Antibody Fv designs against a bacterial DM2 domain-containing protein

A tryptophan on a helix lined with acidic residues marked the site on the target, a bacterial DM2 domain-containing protein. All structures and binding changes here were computed predictions, not measurements.

Target sequence: MAEVDPSKLADAAIAKEPEVLNLKMSEAFDWSDDKTVVRDAIWDYFMENNNHDTVKTEEAEKPFLDMKDEEVRDFVEKNFKK

Starting Fv: VH: QVQLQESGPGLVKPSETLSLTCTVSGFSVDARYWHWVRQAPGKGLEWLGVIYGAGNTDYNTPFTSRLTISVDTSKNQFSLKLSSVTAADTAVYYCAREVMGSLEHWGQGTLVTVSS VL: EIVLTQSPDFQSVTPKEKVTITCRASQSVRNYLHWYQQKPDQSPKLLIKHASTLASGIPSRFSGSGSGTDFTLTINSLEAEDAATYYCQQGFSYPWTFGQGTKLEIK

Computed backbone of the complex, before any changes:
């Protein structure tokens, strides 16, 4: 598998990412008062789960750039909602 | 609106423990990555360490024996303790919030002077 | 530990000129290289994140480029308010490290 170019990952985030990734958690989900942007909250989730291995975290978050909004929302609902 | 504010004594005697607290508003302290950075007068920025998740920490190598970073979720605060201080520990101390590897939000900084 | 080396240490510059500051990493940090501006008696302020992305509220005269080990901060048409010290920082792996800083003064 070809190695992911970090700069292309950033470019993909600008061009066609699901809109929900750019909302604050509190804007995207009525059960949250968290002002963290959804993308950053998901990043932190994987950073913690991957022992701050940046490469593994990039690989885990990369699929979210191609998801539909609903799929991202479902992931967050299942894993962040208490 | 994220705010970070350092507090603690501005003067510490040599060999004693430097203790600072960062009060966070706008975010839950237990869900994010929280850093301490310092800057000796006239010198550059020096990363001290980070706390995240359920109290996991990583410290810069020179500080592993003297540094403790901790979190108090009930007060939404995280703290720094640096033991056995010397004049070399005189610096402005900053708390900061990480976003994807960068420090987007910084406190105002607090000067701590170590003086005999 | 990843060492970041900035160049130059100091630069005196005329307003309206283009300024270039470099940062070299001792090993690849991919695009996890960030730039900060610090004015006297102030906290550092994030300018550029992930090598080339402007932070919120930062004027477009600031730009960043590079990846891997070689990075550049550029100020197009320097303004008097840009007199400050500039730091690069890698956020790729702990321990995080900063470059030694570049002080810009206005002639």
């Amino acid at each position: 598998m070809a190695e992911v170019d970090p700069s292309k990952l950033a470019d993909a985030a600008i061009a066609k990412e699901p809109e929900v990734l750019n909302l604050k958690m509190s804007e995207a989900f009525d059960w949250s008062d968290d002002k963290t942007v959804v993308r950053d909250a998901i990043w932190d989730y994987f950073m913690e789960n991957n022992n701050h291995d940046t490469v593994k975290t990039e690989e885990a978050e990369k699929p979210f750039l191609d998801m539909k909004d609903e799929e991202v929302r479902d992931f967050v609902e299942k894993n962040f909602k208490k | 609106q994220v705010q970070l504010q350092e507090s603690g004594p501005g003067l510490v005697k040599p060999s004693e423990t430097l203790s600072l607290t960062c009060t966070v508003s706008g975010f839950s302290v237990d869900a994010r990555y929280w850093h301490w950075v310092r800057q000796a007068p006239g010198k550059g920025l020096e990363w001290l360490g980070v706390i995240y998740g359920a109290g996991n920490t990583d410290y810069n190598t020179p500080f592993t024996s003297r540094l403790t970073i901790s979190v108090d979720t009930s007060k939404n605060q995280f703290s720094l303790k640096l033991s056995s201080v010397t004049a070399a520990d005189t610096a402005v101390y900053y708390c900061a919030r990480e976003v994807m590897g960068s420090l987007e939000h910084w406190g105002q900084g607090t000067l701590v002077t170590v003086s005999s | 530990e990843i060492v970041l080396t900035q160049s130059p240490d100091f630069q005196s510059v005329t307003p309206k000129e283009k300024v270039t500051i470099t940062c070299r990493a001792s090993q690849s940090v991919r695009n996890y290289l960030h730039w900060y501006q610090q004015k006297p008696d102030q906290s550092p302020k994030l300018l550029i994140k992930h090598a080339s992305t402007l932070a919120s509220g930062i004027p477009s005269r600031f730009s960043g480029s590079g990846s891997g080990t070689d990075f550049t901060l550029t100020i197009n048409s320097l303004e008097a308010e840009d007199a400050a010290t500039y730091y690069c920082q890698q956020g790729f792996s702990y321990p995080w490290t900063f470059g030694q800083g570049t002080k810009l003064e206005i002639k």

The prefixes H: and L: mark the binder's heavy and light chains, and target residues have none. Numbering is sequential along each chain.

At the start, CDR-H3 lay against Trp43 and Asp40, CDR-H1 reached from the Asp34 loop to His52, and CDR-H2 also met His52. The light chain covered Trp43, His52, Thr54, Val55 and Glu58.

With H:Met100→Arg, the target was predicted to be held far more tightly. The CDR-H3 methionine had only rested against Trp43. Arginine kept that contact, formed salt bridges with Asp40 and Glu61, and hydrogen-bonded to the Arg39 backbone. Pairing with two acids apparently outweighed Arg39's nearby positive charge and lost contacts at Met47 and His52. This design became the running best.

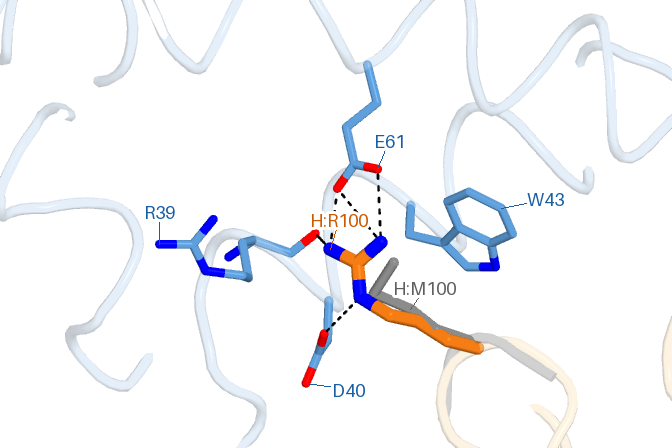
H:Met100→Arg, with the old side chain gray, the new one orange, and target Arg39, Asp40, Trp43 and Glu61 blue. Only one of the repeated predictions is pictured each time, with dashes for its possible hydrogen bonds; the text follows the consensus of the predictions, so the two can differ.

The design combining H:Arg100→Leu and L:Gly91→Ser showed a large loss of predicted affinity. It could not be placed reliably on the target. Leucine cannot form arginine's salt bridges, and serine may have crowded CDR-L3 where glycine had grazed Thr54, but the two effects were not separated.

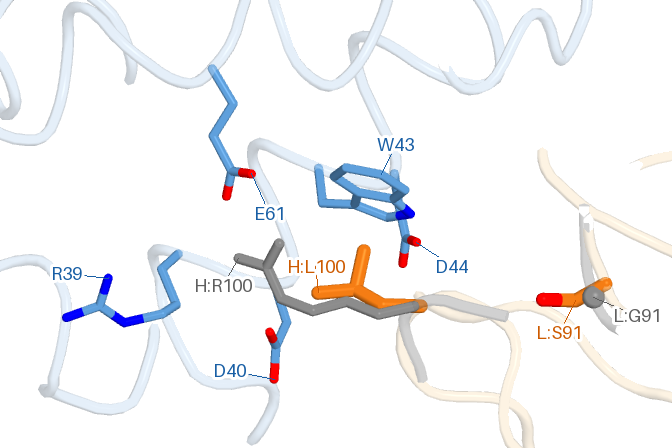
H:Arg100→Leu and L:Gly91→Ser laid onto the earlier pose, with Arg39, Asp40, Trp43, Asp44 and Glu61.

Judged against the running best, the modelled hold of H:Arg32→Glu with L:Phe92→Tyr was far looser. No trustworthy complex emerged. The CDR-H1 arginine had paired with Asp34 and Asp44, while the CDR-L3 phenylalanine had covered Thr54 and Val55. Repulsion between glutamate and those aspartates was a plausible but unproven cause.

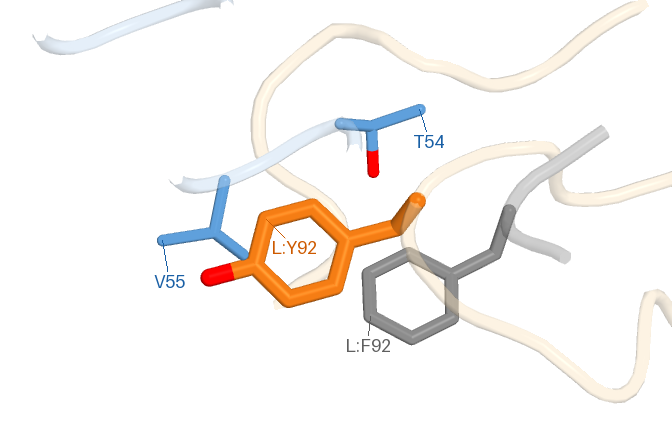
L:Phe92→Tyr beside Thr54 and Val55.

When H:Asn56→Ser was introduced, the predicted complex was tighter. In CDR-H2, serine kept asparagine's hydrogen bond to Glu48 and added one to His52. H:Asp58 also bonded to His52, while H:Tyr33 switched its hydrogen bond from His52 to Glu48. The smaller side chain may have let this network rearrange, and it was carried forward.

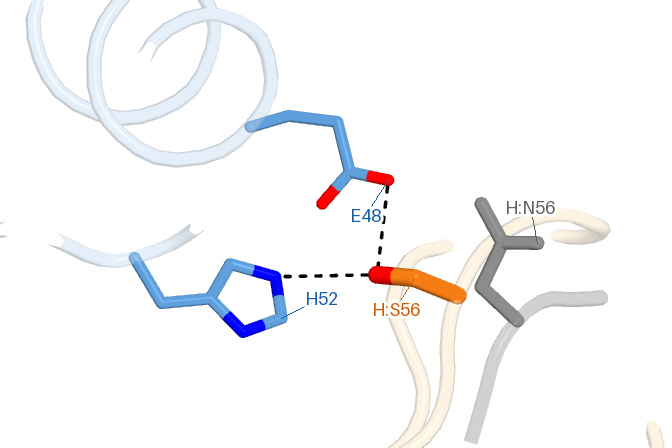
H:Asn56→Ser beside Glu48 and His52.

With H:Ala54→Ser, the target was expected to be held about equally tightly. Neither residue made a lasting target contact from this CDR-H2 position, so the hydroxyl presumably had nothing to engage. Alanine stayed.

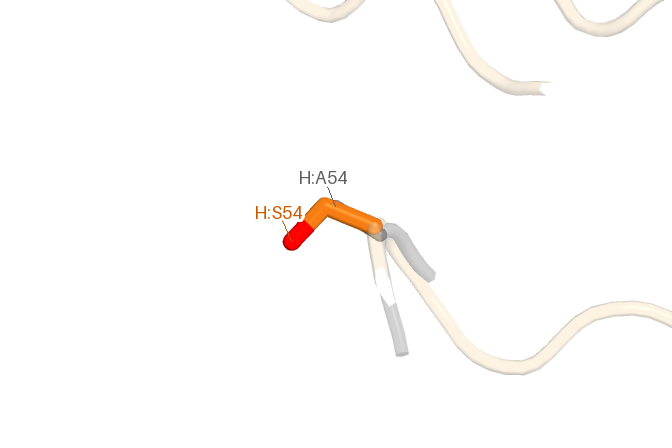
H:Ala54→Ser, with no target residue near enough to draw.

Pairing H:Ser56→Phe with H:Asp58→Glu left predicted affinity about level. Phenylalanine lay against His52 in place of serine's hydrogen bonds, and glutamate lost aspartate's bond to that histidine. Ring packing may have offset the polar losses. Neither replacement was kept.

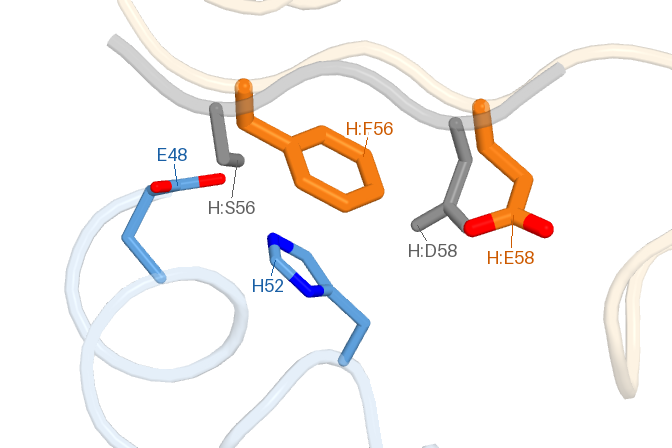
H:Ser56→Phe and H:Asp58→Glu beside Glu48 and His52.

Compared with the running best, the design with H:Ala31→Lys and L:Ala55→Gln had a firmer computed hold. In CDR-H1, alanine had only brushed Asp44, whereas lysine lay against Asp34, and neighbouring H:Arg32 moved a salt bridge from Asp34 to Asp40. The CDR-L2 position made no stable contact before or after. Extra positive charge near these acids was the likelier explanation, though lysine was not tested alone. Both replacements were carried forward.

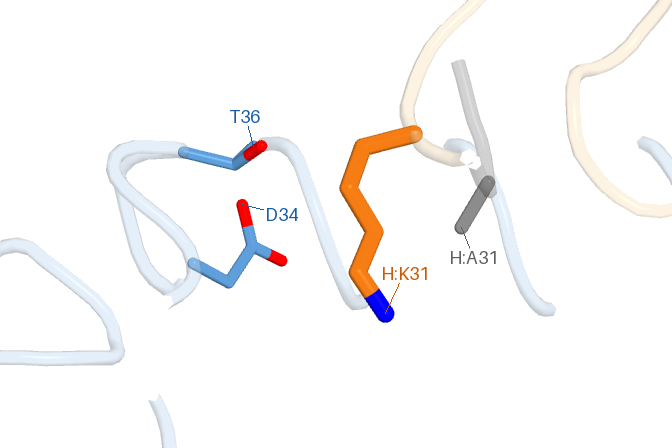
H:Ala31→Lys beside Asp34 and Thr36, with the old binder laid onto the new pose.

When H:Ser56→Glu and L:Arg30→Tyr were introduced, the modelled complex was far weaker. Glutamate lost the hydrogen bond to Glu48 and scarcely reached His52. In CDR-L1, tyrosine kept arginine's contact with Val55 but not its salt bridge to Glu58, and H:Arg32 slipped back from Asp40 to Asp34. Both replacements made the binder more negative, which probably suited this acidic surface poorly.

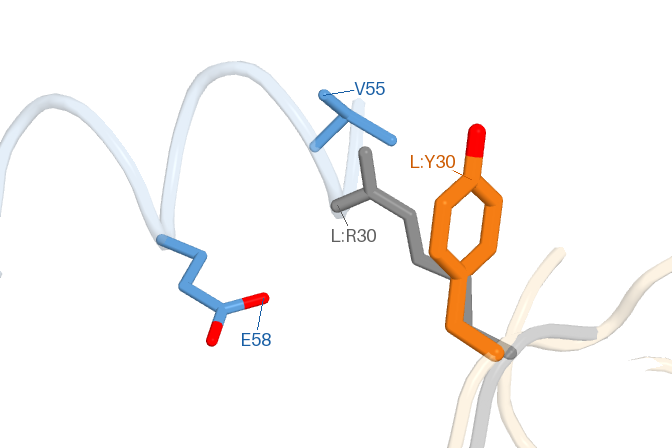
L:Arg30→Tyr beside Val55 and Glu58.

With H:Ser56→Asn, the target was predicted to be held about as tightly as before. Both residues hydrogen-bonded to Glu48. Serine no longer bonded to His52 in the running best, which may explain why its earlier advantage did not recur. Serine stayed.

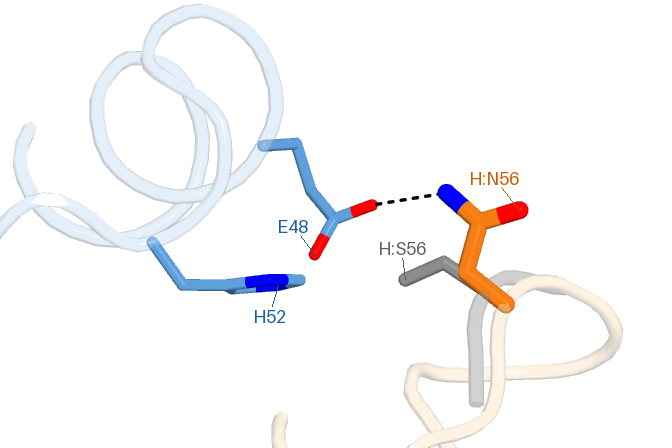
H:Ser56→Asn beside Glu48 and His52.

L:Phe92→Tyr alone gave roughly unchanged predicted affinity and was not kept. The backbone hydrogen bond to Thr54 and the contact with Val55 survived, though packing against Thr54 did not. This tolerance pointed to H:Arg32→Glu as the likelier cause of their earlier joint loss.

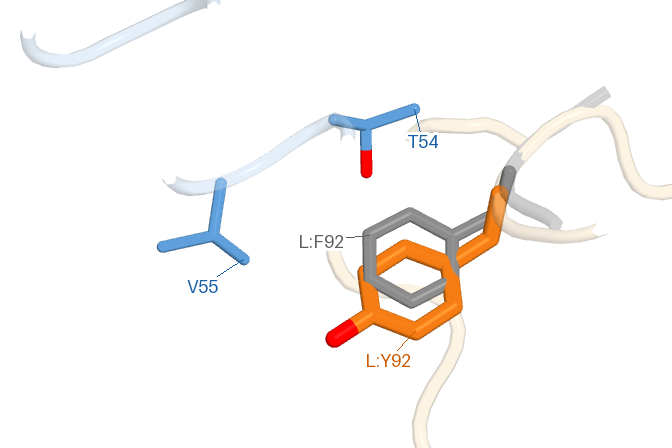
L:Phe92→Tyr with target Thr54 and Val55.

Judged against the running best, the modelled hold of H:Arg32→Ala with H:Tyr33→Phe was neither firmer nor looser. Alanine gave up the salt bridges to Asp40 and Asp44, while phenylalanine lost the hydrogen bond to Glu48 but added packing against Met47. New backbone hydrogen bonds, from H:Gly26 to Lys35 and H:Ser28 to Asp34, may have helped compensate. The pair was not adopted.

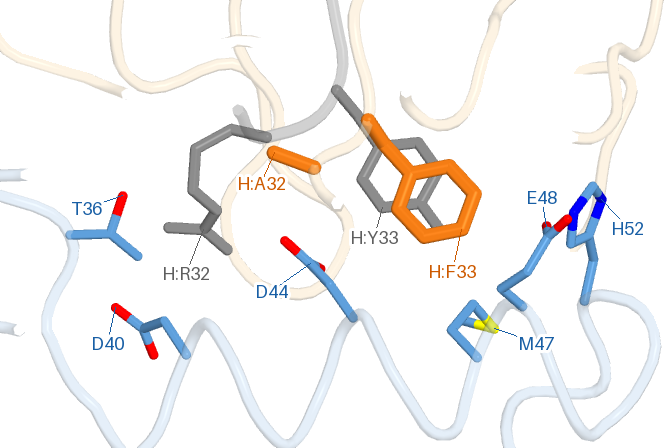
H:Arg32→Ala and H:Tyr33→Phe with Thr36, Asp40, Asp44, Met47, Glu48 and His52.

When H:Arg32→Ala was introduced alone, the predicted complex was weaker. Alanine again lost both salt bridges and merely grazed Asp44, this time without the new backbone bonds. The contrast suggested that H:Phe33 had offset a real cost. Packing against Met47 could not by itself explain this, since H:Tyr33 gained it here too.

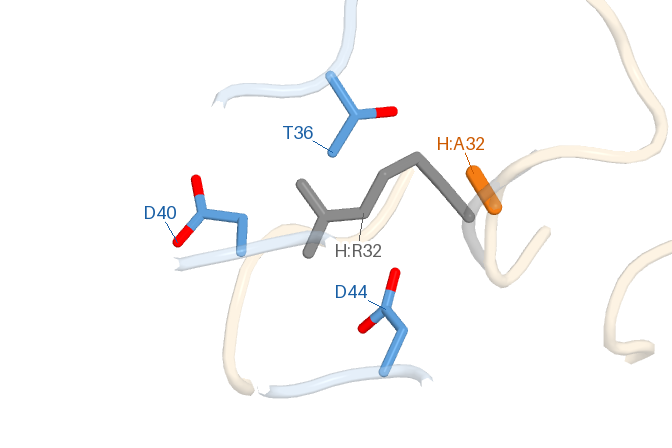
H:Arg32→Ala beside Thr36, Asp40 and Asp44.

With H:Tyr52→Phe and L:Tyr32→Phe, the target was expected to be held more weakly. The CDR-H2 ring stayed against Glu48 but left Asp44. The CDR-L1 ring kept its packing against Trp43, Thr54 and Glu58 but lost its hydrogen bond to Glu58, and H:Arg32 again traded Asp40 for Asp34. At least one hydroxyl seemed useful, though the pair could not show which.

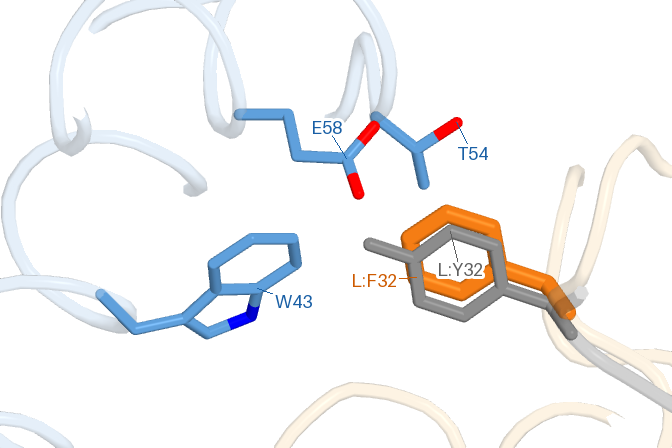
L:Tyr32→Phe beside Trp43, Thr54 and Glu58.

The L:Arg30→Glu design came out about even in predicted affinity. It lost the Val55 contact and exchanged a salt bridge to Glu58 for a close approach of like charges, so the contacts did not explain the result. Arginine stayed, but losing its salt bridge now seemed insufficient to explain the earlier drop with H:Ser56→Glu and L:Arg30→Tyr.

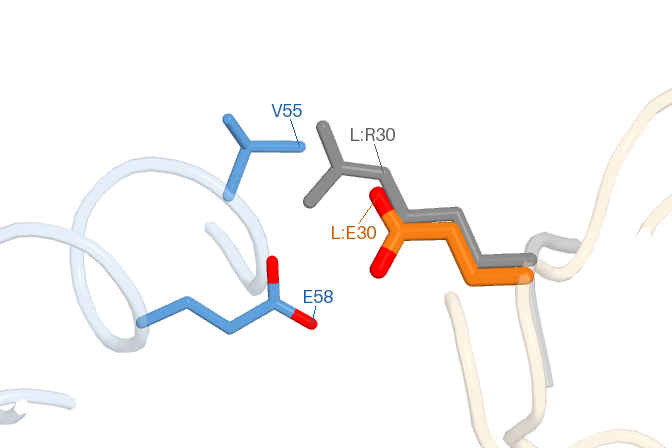
L:Arg30→Glu beside Val55 and Glu58.

Set against the running best, H:Phe27→Asn had much the same computed hold. The CDR-H1 ring had rested on Lys35 and Thr36, whereas asparagine hydrogen-bonded to Asp34 and the Lys35 backbone, and H:Lys31 and H:Arg32 changed partners. Polar contacts apparently stood in for packing. Phenylalanine stayed.

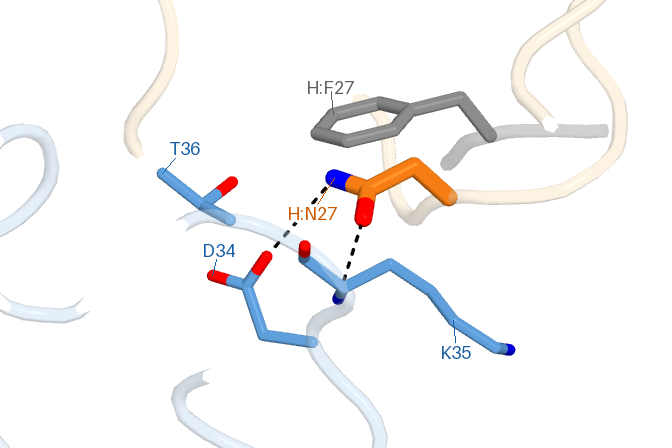
H:Phe27→Asn beside Asp34, Lys35 and Thr36.

When L:Phe92→Asn was introduced, the predicted complex was about as tight. Packing against Thr54 and Val55 disappeared, but the backbone hydrogen bond to Thr54 remained, and L:Arg30 gained a bond to the same threonine. The ring appeared dispensable, although the replacement was not kept.

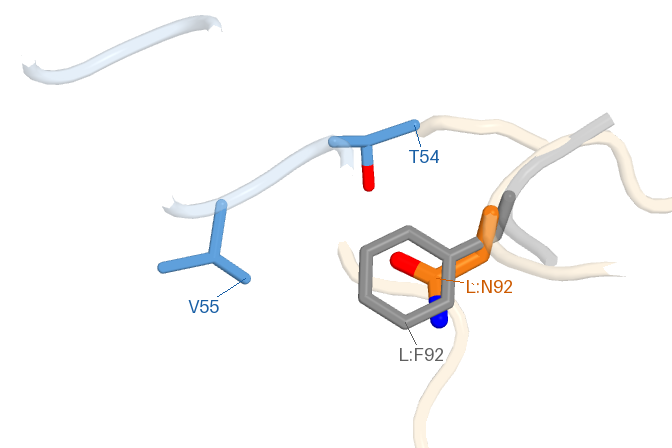
L:Phe92→Asn beside Thr54 and Val55.

The best design overall carried H:Ala31→Lys, H:Asn56→Ser, H:Met100→Arg and L:Ala55→Gln. Its interface was confidently modelled, and its predicted binding was far stronger than that of the start.

Final Fv: VH: QVQLQESGPGLVKPSETLSLTCTVSGFSVDKRYWHWVRQAPGKGLEWLGVIYGAGSTDYNTPFTSRLTISVDTSKNQFSLKLSSVTAADTAVYYCAREVRGSLEHWGQGTLVTVSS VL: EIVLTQSPDFQSVTPKEKVTITCRASQSVRNYLHWYQQKPDQSPKLLIKHASTLQSGIPSRFSGSGSGTDFTLTINSLEAEDAATYYCQQGFSYPWTFGQGTKLEIK

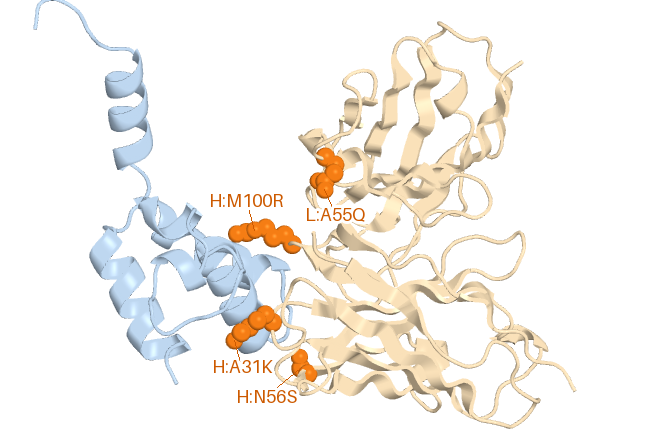
The whole final complex, with the target pale blue, the binder pale orange, and side chains differing from the start as orange spheres.

Overall, the predictions favored long, positive heavy-chain side chains facing the target's acids. The clearest case was H:Arg100, lying against Trp43 while pairing with Asp40 and Glu61. Next came H:Arg32 at Asp40 and Asp44, probably helped by H:Lys31 at Asp34. Aromatic rings at H:33, H:52 and L:32 supplied the surrounding packing, with tyrosines preferred at the last two when tested together. A small, neutral hydrogen-bonding residue suited H:56 beside Glu48, though serine's edge depended on the background.

Positions H:27, H:54, L:30 and L:92 tolerated the single replacements tried, so not every modelled contact was essential. The predictions argued against shortening H:Arg32 to alanine on its own and against removing the H:Tyr52 and L:Tyr32 hydroxyls together. The largest predicted losses, each from a paired replacement, came in designs that gave up H:Arg100 or placed glutamate at H:32 or H:56.